Editing a minibinder against a Eubacteriales helix-turn-helix domain protein

Target, a helix-turn-helix domain protein from Eubacteriales: MVDEWLGKAIRKYLKEQRYTQISISKKTGIPPDKLSASLNGKRRFTFDEYSLICGALGVNTDAFVHPRLPGRKENDANKKI

Starting design, a 77-residue minibinder: QSAAERARRRFAALILIIRATAESPGDIERAFDYLERFARRNRKEGVDFAGILESFFDFLPDSLKESAERAYEALRQ

Structure prediction before any mutation:
């Protein structure tokens, strides 16, 4: 099972900042076919790949994540973030 | 937002990223090492990082639980 939300968020950011997938592939060393598959939710990113992408884009590792706010009963009722 | 609130949010986000990405033993090891280093860099903010990690235990796949428990113990002291 591959999380589509992560790839969707990264693709949106690439479009907004006018990055091509090819340029990110070159900066990160991730082969273009693997990068495209992961961005389209067909292949899971590894943690290393995600870190490389964040570095290439100059963003923090929280740039593409939308956790539920932990200050509203984060430790109650087994709520996901 | 305060620095503590940002650190708390970023730590939680890292846990979610680790859950979404890390599968191989090496990737898992590097992911949790990164998480621990993040917490140490932000120690002065007074955030209960160990408590946050513990709150995620029931939401982590079995493949991550042992590494998460080790990271929890390391973050406690």
């Amino acid at each position: 099972m591959v999380d589509e939300w992560l790839g969707k968020a990264i693709r949106k950011y690439l479009k907004e900042q006018r990055y091509t997938q090819i340029s990110i592939s070159k900066k990160t060393g991730i082969p273009p076919d693997k990068l495209s598959a992961s961005l389209n939710g067909k292949r899971r990113f590894t943690f290393d790949e995600y870190s490389l992408i964040c570095g290439a884009l100059g963003v923090n590792t929280d740039a593409f994540v939308h956790p539920r706010l932990p200050g509203r009963k984060e430790n109650d009722a087994n709520k996901k973030i | 937002q305060s620095a503590a609130e940002r650190a708390r949010r970023r730590f939680a986000a890292l846990i979610l990223i680790i859950r979404a990405t890390a599968e191989s033993p090496g990737d898992i090891e590097r992911a949790f090492d990164y998480l621990e280093r993040f917490a140490r860099r932000n120690r002065k903010e007074g955030v209960d990082f160990a408590g946050i990690l513990e709150s995620f235990f029931d939401f982590l796949p079995d493949s991550l639980k042992e590494s998460a428990e080790r990271a929890y113990e390391a973050l406690r002291q």

The site combined a nonpolar patch (target Leu6, Phe47, Tyr50 and Val65) with loop stretches at Arg44 to Thr46 and Asn60 to Asp62. The binder lay against it with its first two helices, and its Arg10 and Arg30 formed salt bridges to target Asp62 and Asp48. All structures and binding effects described here were computed, not measured. Each design was made from, and compared with, the best one so far, called the template.

L14Y+F56Y+D58R greatly reduced predicted binding. Binder Tyr14 lay against target Thr61 as the leucine had, Tyr56 gained a hydrogen bond to the backbone of target Arg68, and position 58 stayed free of the target. Elsewhere, binder Ile17 lost target Leu6 and Asp27 lost its hold on target Phe47, which may have outweighed the new bond.

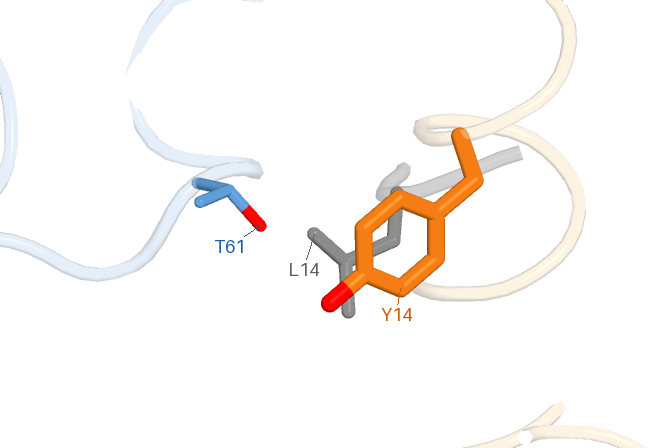
L14Y beside target Thr61, with the old side chain in gray, the new one in orange and target residues in blue. Here and below, any dashes link polar atoms that lie close in one sampled model; the text counts only contacts that most of the models share.

T21S+E23S+D27E scored far below the template. Binder Thr21 had packed against target Phe45, Thr46 and Phe47 and hydrogen-bonded through its backbone to Arg44; serine, a methyl group smaller, kept only Thr46. Ser23 let go of target Arg44, and the longer Glu27 lost the hydrogen bonds that aspartate had made to the target backbone at Phe47 and Asp48. Any of these losses could have contributed.

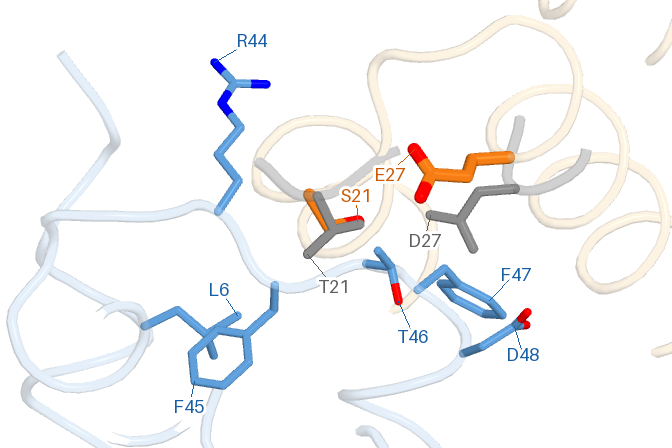
T21S and D27E with target Leu6 and Arg44 to Asp48.

Y34H improved predicted binding. On the binder's second helix, tyrosine had packed only against target Phe47. Histidine kept that contact and added packing and a hydrogen bond with target Thr61, while binder Leu14 and Ile17 reached target Asp62 and Trp5, respectively. A smaller ring with polar nitrogens seemed to suit a spot between an aromatic side chain and a threonine. This design became the template.

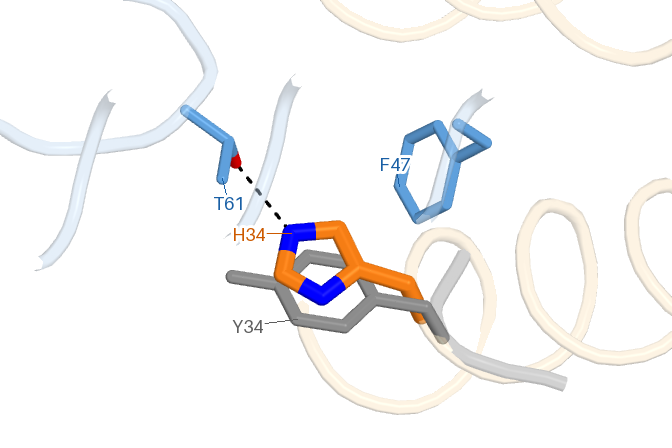
Y34H with target Phe47 and Thr61.

With R10Y+A20E+A31N, predicted affinity fell steeply, and no reliable binding mode emerged. The edits removed the salt bridge to target Asp62, put a charge where binder Ala20 had touched target Trp5, and put a polar amide where Ala31 had touched target Phe47. Each was plausibly costly, but their effects could not be separated.

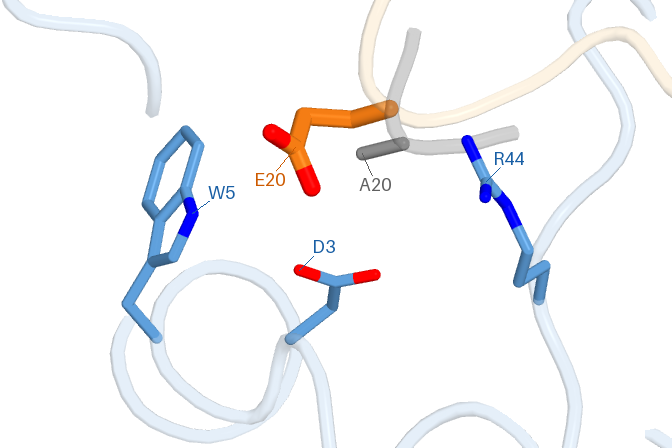
A20E with target Asp3, Trp5 and Arg44.

I17L was far inferior by the score and left the binder's placement uncertain. Binder Ile17 had sat among target Trp5, Leu6, Phe47, Tyr50 and Val65. Leucine is about as large and as nonpolar but branches one carbon farther from the backbone, so shape probably mattered in this pocket.

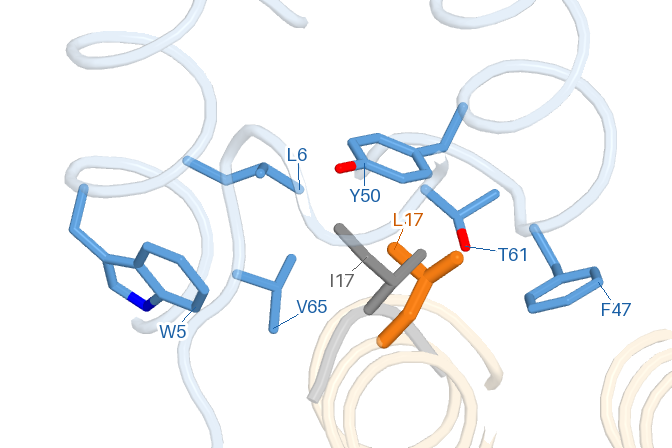
I17L among target Trp5, Leu6, Phe47, Tyr50, Thr61 and Val65.

R9D+T21G+F38W was expected to reduce affinity severely, and gave no dependable model of the complex. Binder Arg9 and Phe38 had only grazed target Pro67 and Asp62, whereas Thr21 had packed along target Phe45 to Phe47. Glycine removes that side chain and tends to weaken helices, making it a likely cause, though the charge reversal and the bulkier tryptophan could also have hurt.

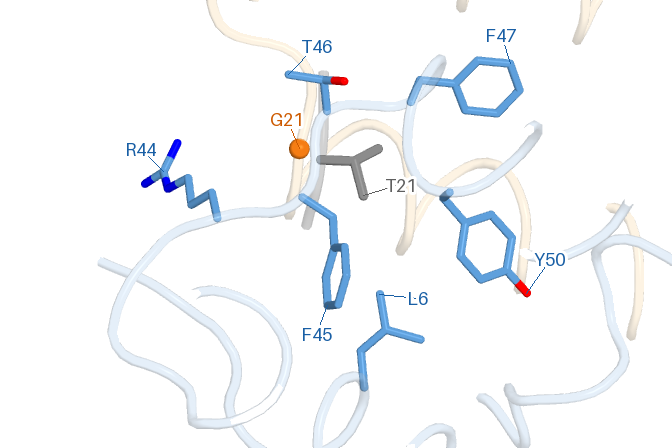
T21G with target Leu6, Arg44 to Phe47 and Tyr50.

P61A scored above the template. Neither proline nor alanine in this binder loop made a lasting contact with the target, so the interface offered no explanation; relaxing the loop's backbone was one possibility. The edit was carried forward alongside Y34H.

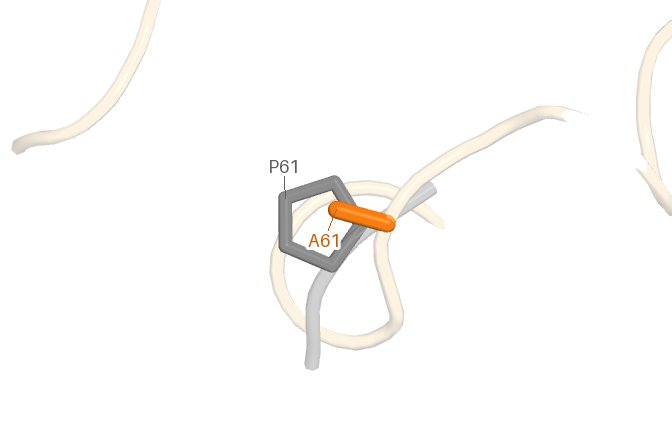
P61A in the binder, with no target residue near enough to be drawn.

Predicted binding was reduced by E5Y+R8Y+A20F. On the first helix, Tyr5 brushed target Glu74 and Tyr8 packed against target Leu69, where neither position had held a contact in the template. Phe20 kept the alanine's contacts and added target Asp3. However, the binder shifted, its Leu14 left target Asp62, and its Arg19 came near the like charge of target Arg44. The added bulk may have displaced an existing fit.

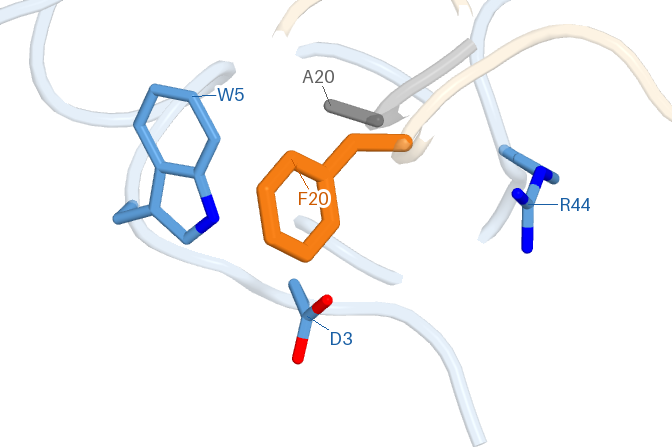
A20F with target Asp3, Trp5 and Arg44.

I17V left predicted binding essentially unchanged, and the template kept isoleucine. Valine lost target Leu6 but still packed against Phe47, Tyr50 and Val65. Unlike leucine, it shares isoleucine's branch at the beta carbon, which suggested that this branching mattered more than length.

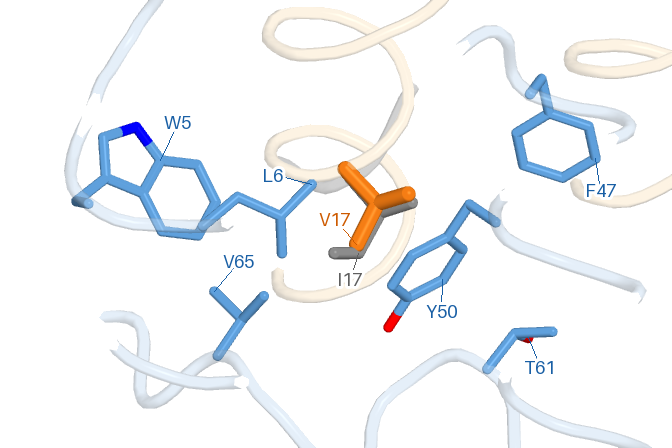
I17V among target Trp5, Leu6, Phe47, Tyr50, Thr61 and Val65.

L14A caused a large fall in predicted affinity. Binder Leu14 had covered target Thr61 and Asp62, and alanine reached neither. The hydrogen bond from binder His34 to Thr61 also disappeared, although Ser55 gained a contact with target Pro70. The leucine probably both filled space and helped keep the histidine in position.

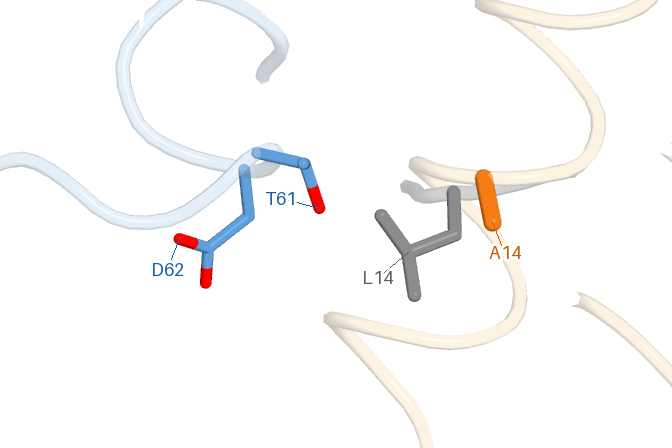
L14A with target Thr61 and Asp62.

R19Q scored below the template. Binder position 19 hydrogen-bonded to target Arg44 through its backbone, and glutamine preserved that bond. The contacts did not account for the decline.

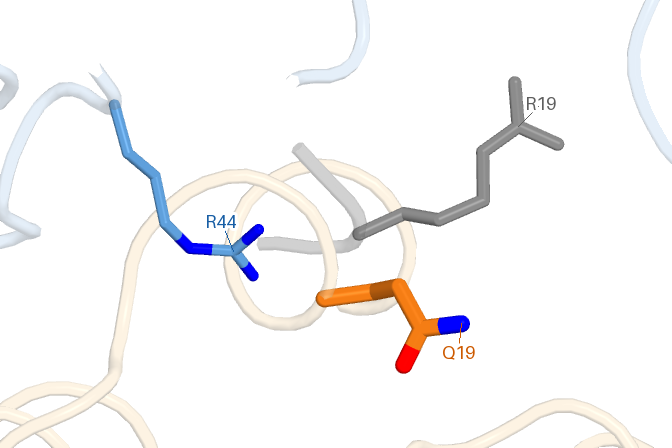
R19Q beside target Arg44.

A13S was inferior by the score. Serine retained the alanine's packing against target Asp62 and Val65 and added a hydrogen bond to the Val65 backbone. The cost of burying a hydroxyl, or serine's weaker preference for a helix, may have exceeded what the bond returned.

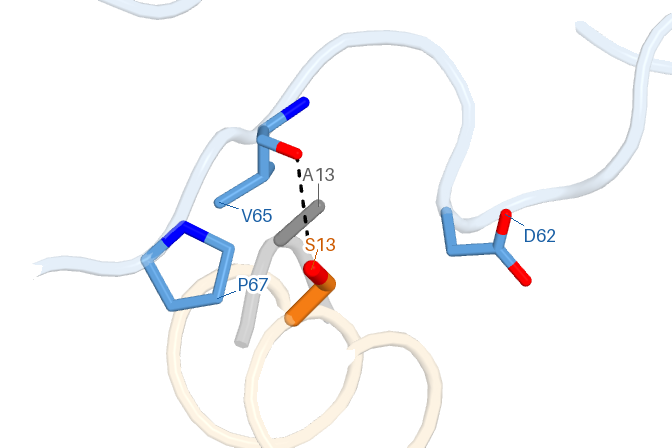
A13S with target Asp62, Val65 and Pro67.

H34L sharply reduced predicted binding. Leucine cannot form the histidine's hydrogen bond to target Thr61, and it made only glancing contact with that residue and Phe47. Binder Leu14, Ala20 and Thr21 also lost interactions with target Asp62, Trp5 and Arg44, respectively. Taken with the tyrosine result, this suggested that a ring served to pack against Phe47, and that histidine's ring also had the geometry to bond with Thr61.

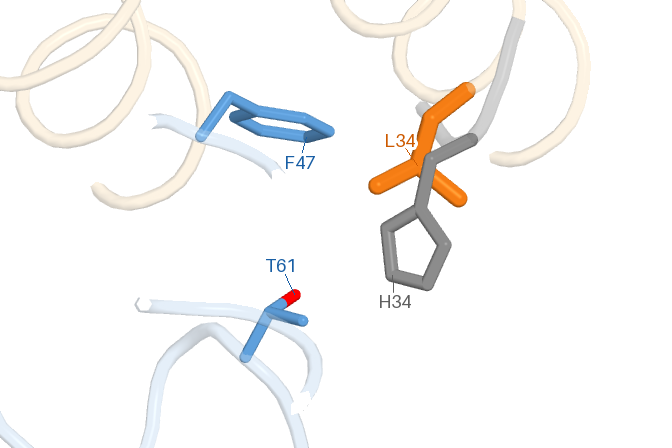
H34L with target Phe47 and Thr61.

A12I+A13S+H34Y scored about level with the template and was not adopted. Ile12 packed against target Pro67, Arg68 and Leu69, where alanine had held no contact. Binder Ser13 kept target Asp62 but lost Val65, and Tyr34 gave up target Thr61. Since serine and tyrosine had each been the poorer choice in single comparisons, the isoleucine may have compensated, but it was not tested alone.

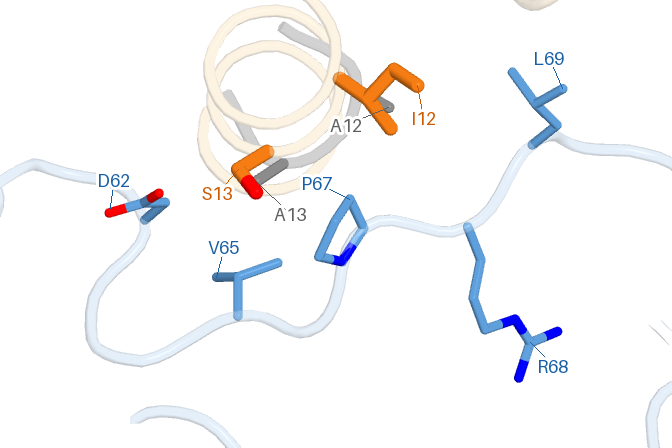
A13S and A12I with target Asp62, Val65, Pro67, Arg68 and Leu69.

I52Q was expected to reduce affinity greatly, and the complex could no longer be modelled with confidence. Binder Ile52, on the third helix, had made no persistent target contact. A polar amide in its place may have disturbed the binder's own helical packing.

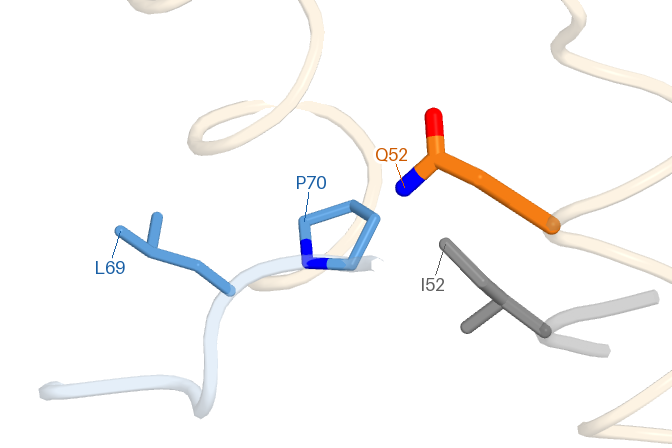
I52Q with target Leu69 and Pro70.

R10Y+E23S+F56K scored far below the template. Binder Tyr10 traded the salt bridge with target Asp62 for packing against Asn60 and Asp62 and a hydrogen bond to Thr61. Ser23 lost target Arg44 and merely skimmed Thr46, while position 56 stayed out of contact. The binder shifted and its His34 lost the bond to Thr61, perhaps because the tyrosine competed for that partner.

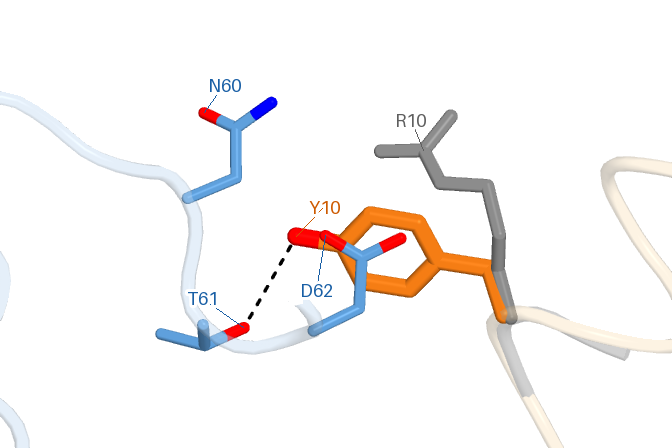
R10Y with target Asn60, Thr61 and Asp62, the old binder laid onto the new pose.

With L16Q+S24E+S63N, predicted affinity rose. Binder Leu16 had packed against target Val65 and Pro67, whereas glutamine lay against His66 and Leu69; binder Ala13 and Ile17 also lost Val65. Positions 24 and 63 had no lasting target contact before or after. Glutamine's flexible, polar-tipped chain may have suited this loop, but no edit could be credited separately. All three were kept.

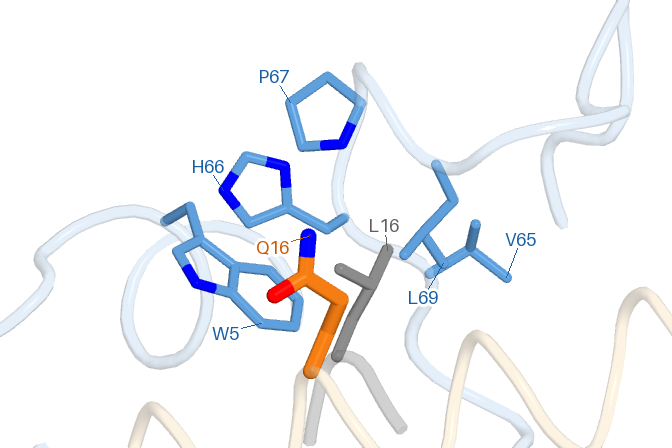
L16Q with target Trp5, Val65, His66, Pro67 and Leu69.

That design was the best overall. It carried Y34H+P61A+L16Q+S24E+S63N, scored far above the starting design and had a confidently predicted interface.

Final design: QSAAERARRRFAALIQIIRATAEEPGDIERAFDHLERFARRNRKEGVDFAGILESFFDFLADNLKESAERAYEALRQ

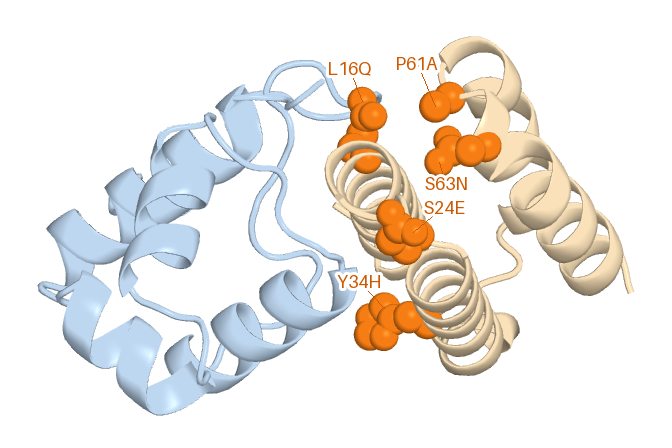
The final complex, with the target in pale blue, the binder in pale orange and side chains that differ from the start as orange spheres.

For this target, the predictions favored a close fit around Phe47 and Thr61. Binder position 17 called for a beta-branched nonpolar side chain, isoleucine or valine, in the pocket beside Phe47 and Tyr50. Histidine was preferred at 34, packing against Phe47 and hydrogen-bonding to Thr61, with leucine at 14 covering Thr61 and Asp62 and alanine at 13. Support for the other interface positions came only from combined edits or persistent contacts: Thr21 and Asp27 along target Phe45 to Asp48, Glu23 beside Arg44, Arg10 and Arg30 opposite the aspartates, alanines at 20 and 31, and Gln16 against His66 and Leu69.

The predictions disfavored leucine at binder position 17 or 34, alanine at 14 and serine at 13, and extra aromatic contacts did not pay in designs where the binder shifted. They also favored Arg19, Ile52 and Ala61 for reasons the contacts did not show, so a side chain that does not touch the target should not be assumed free to change.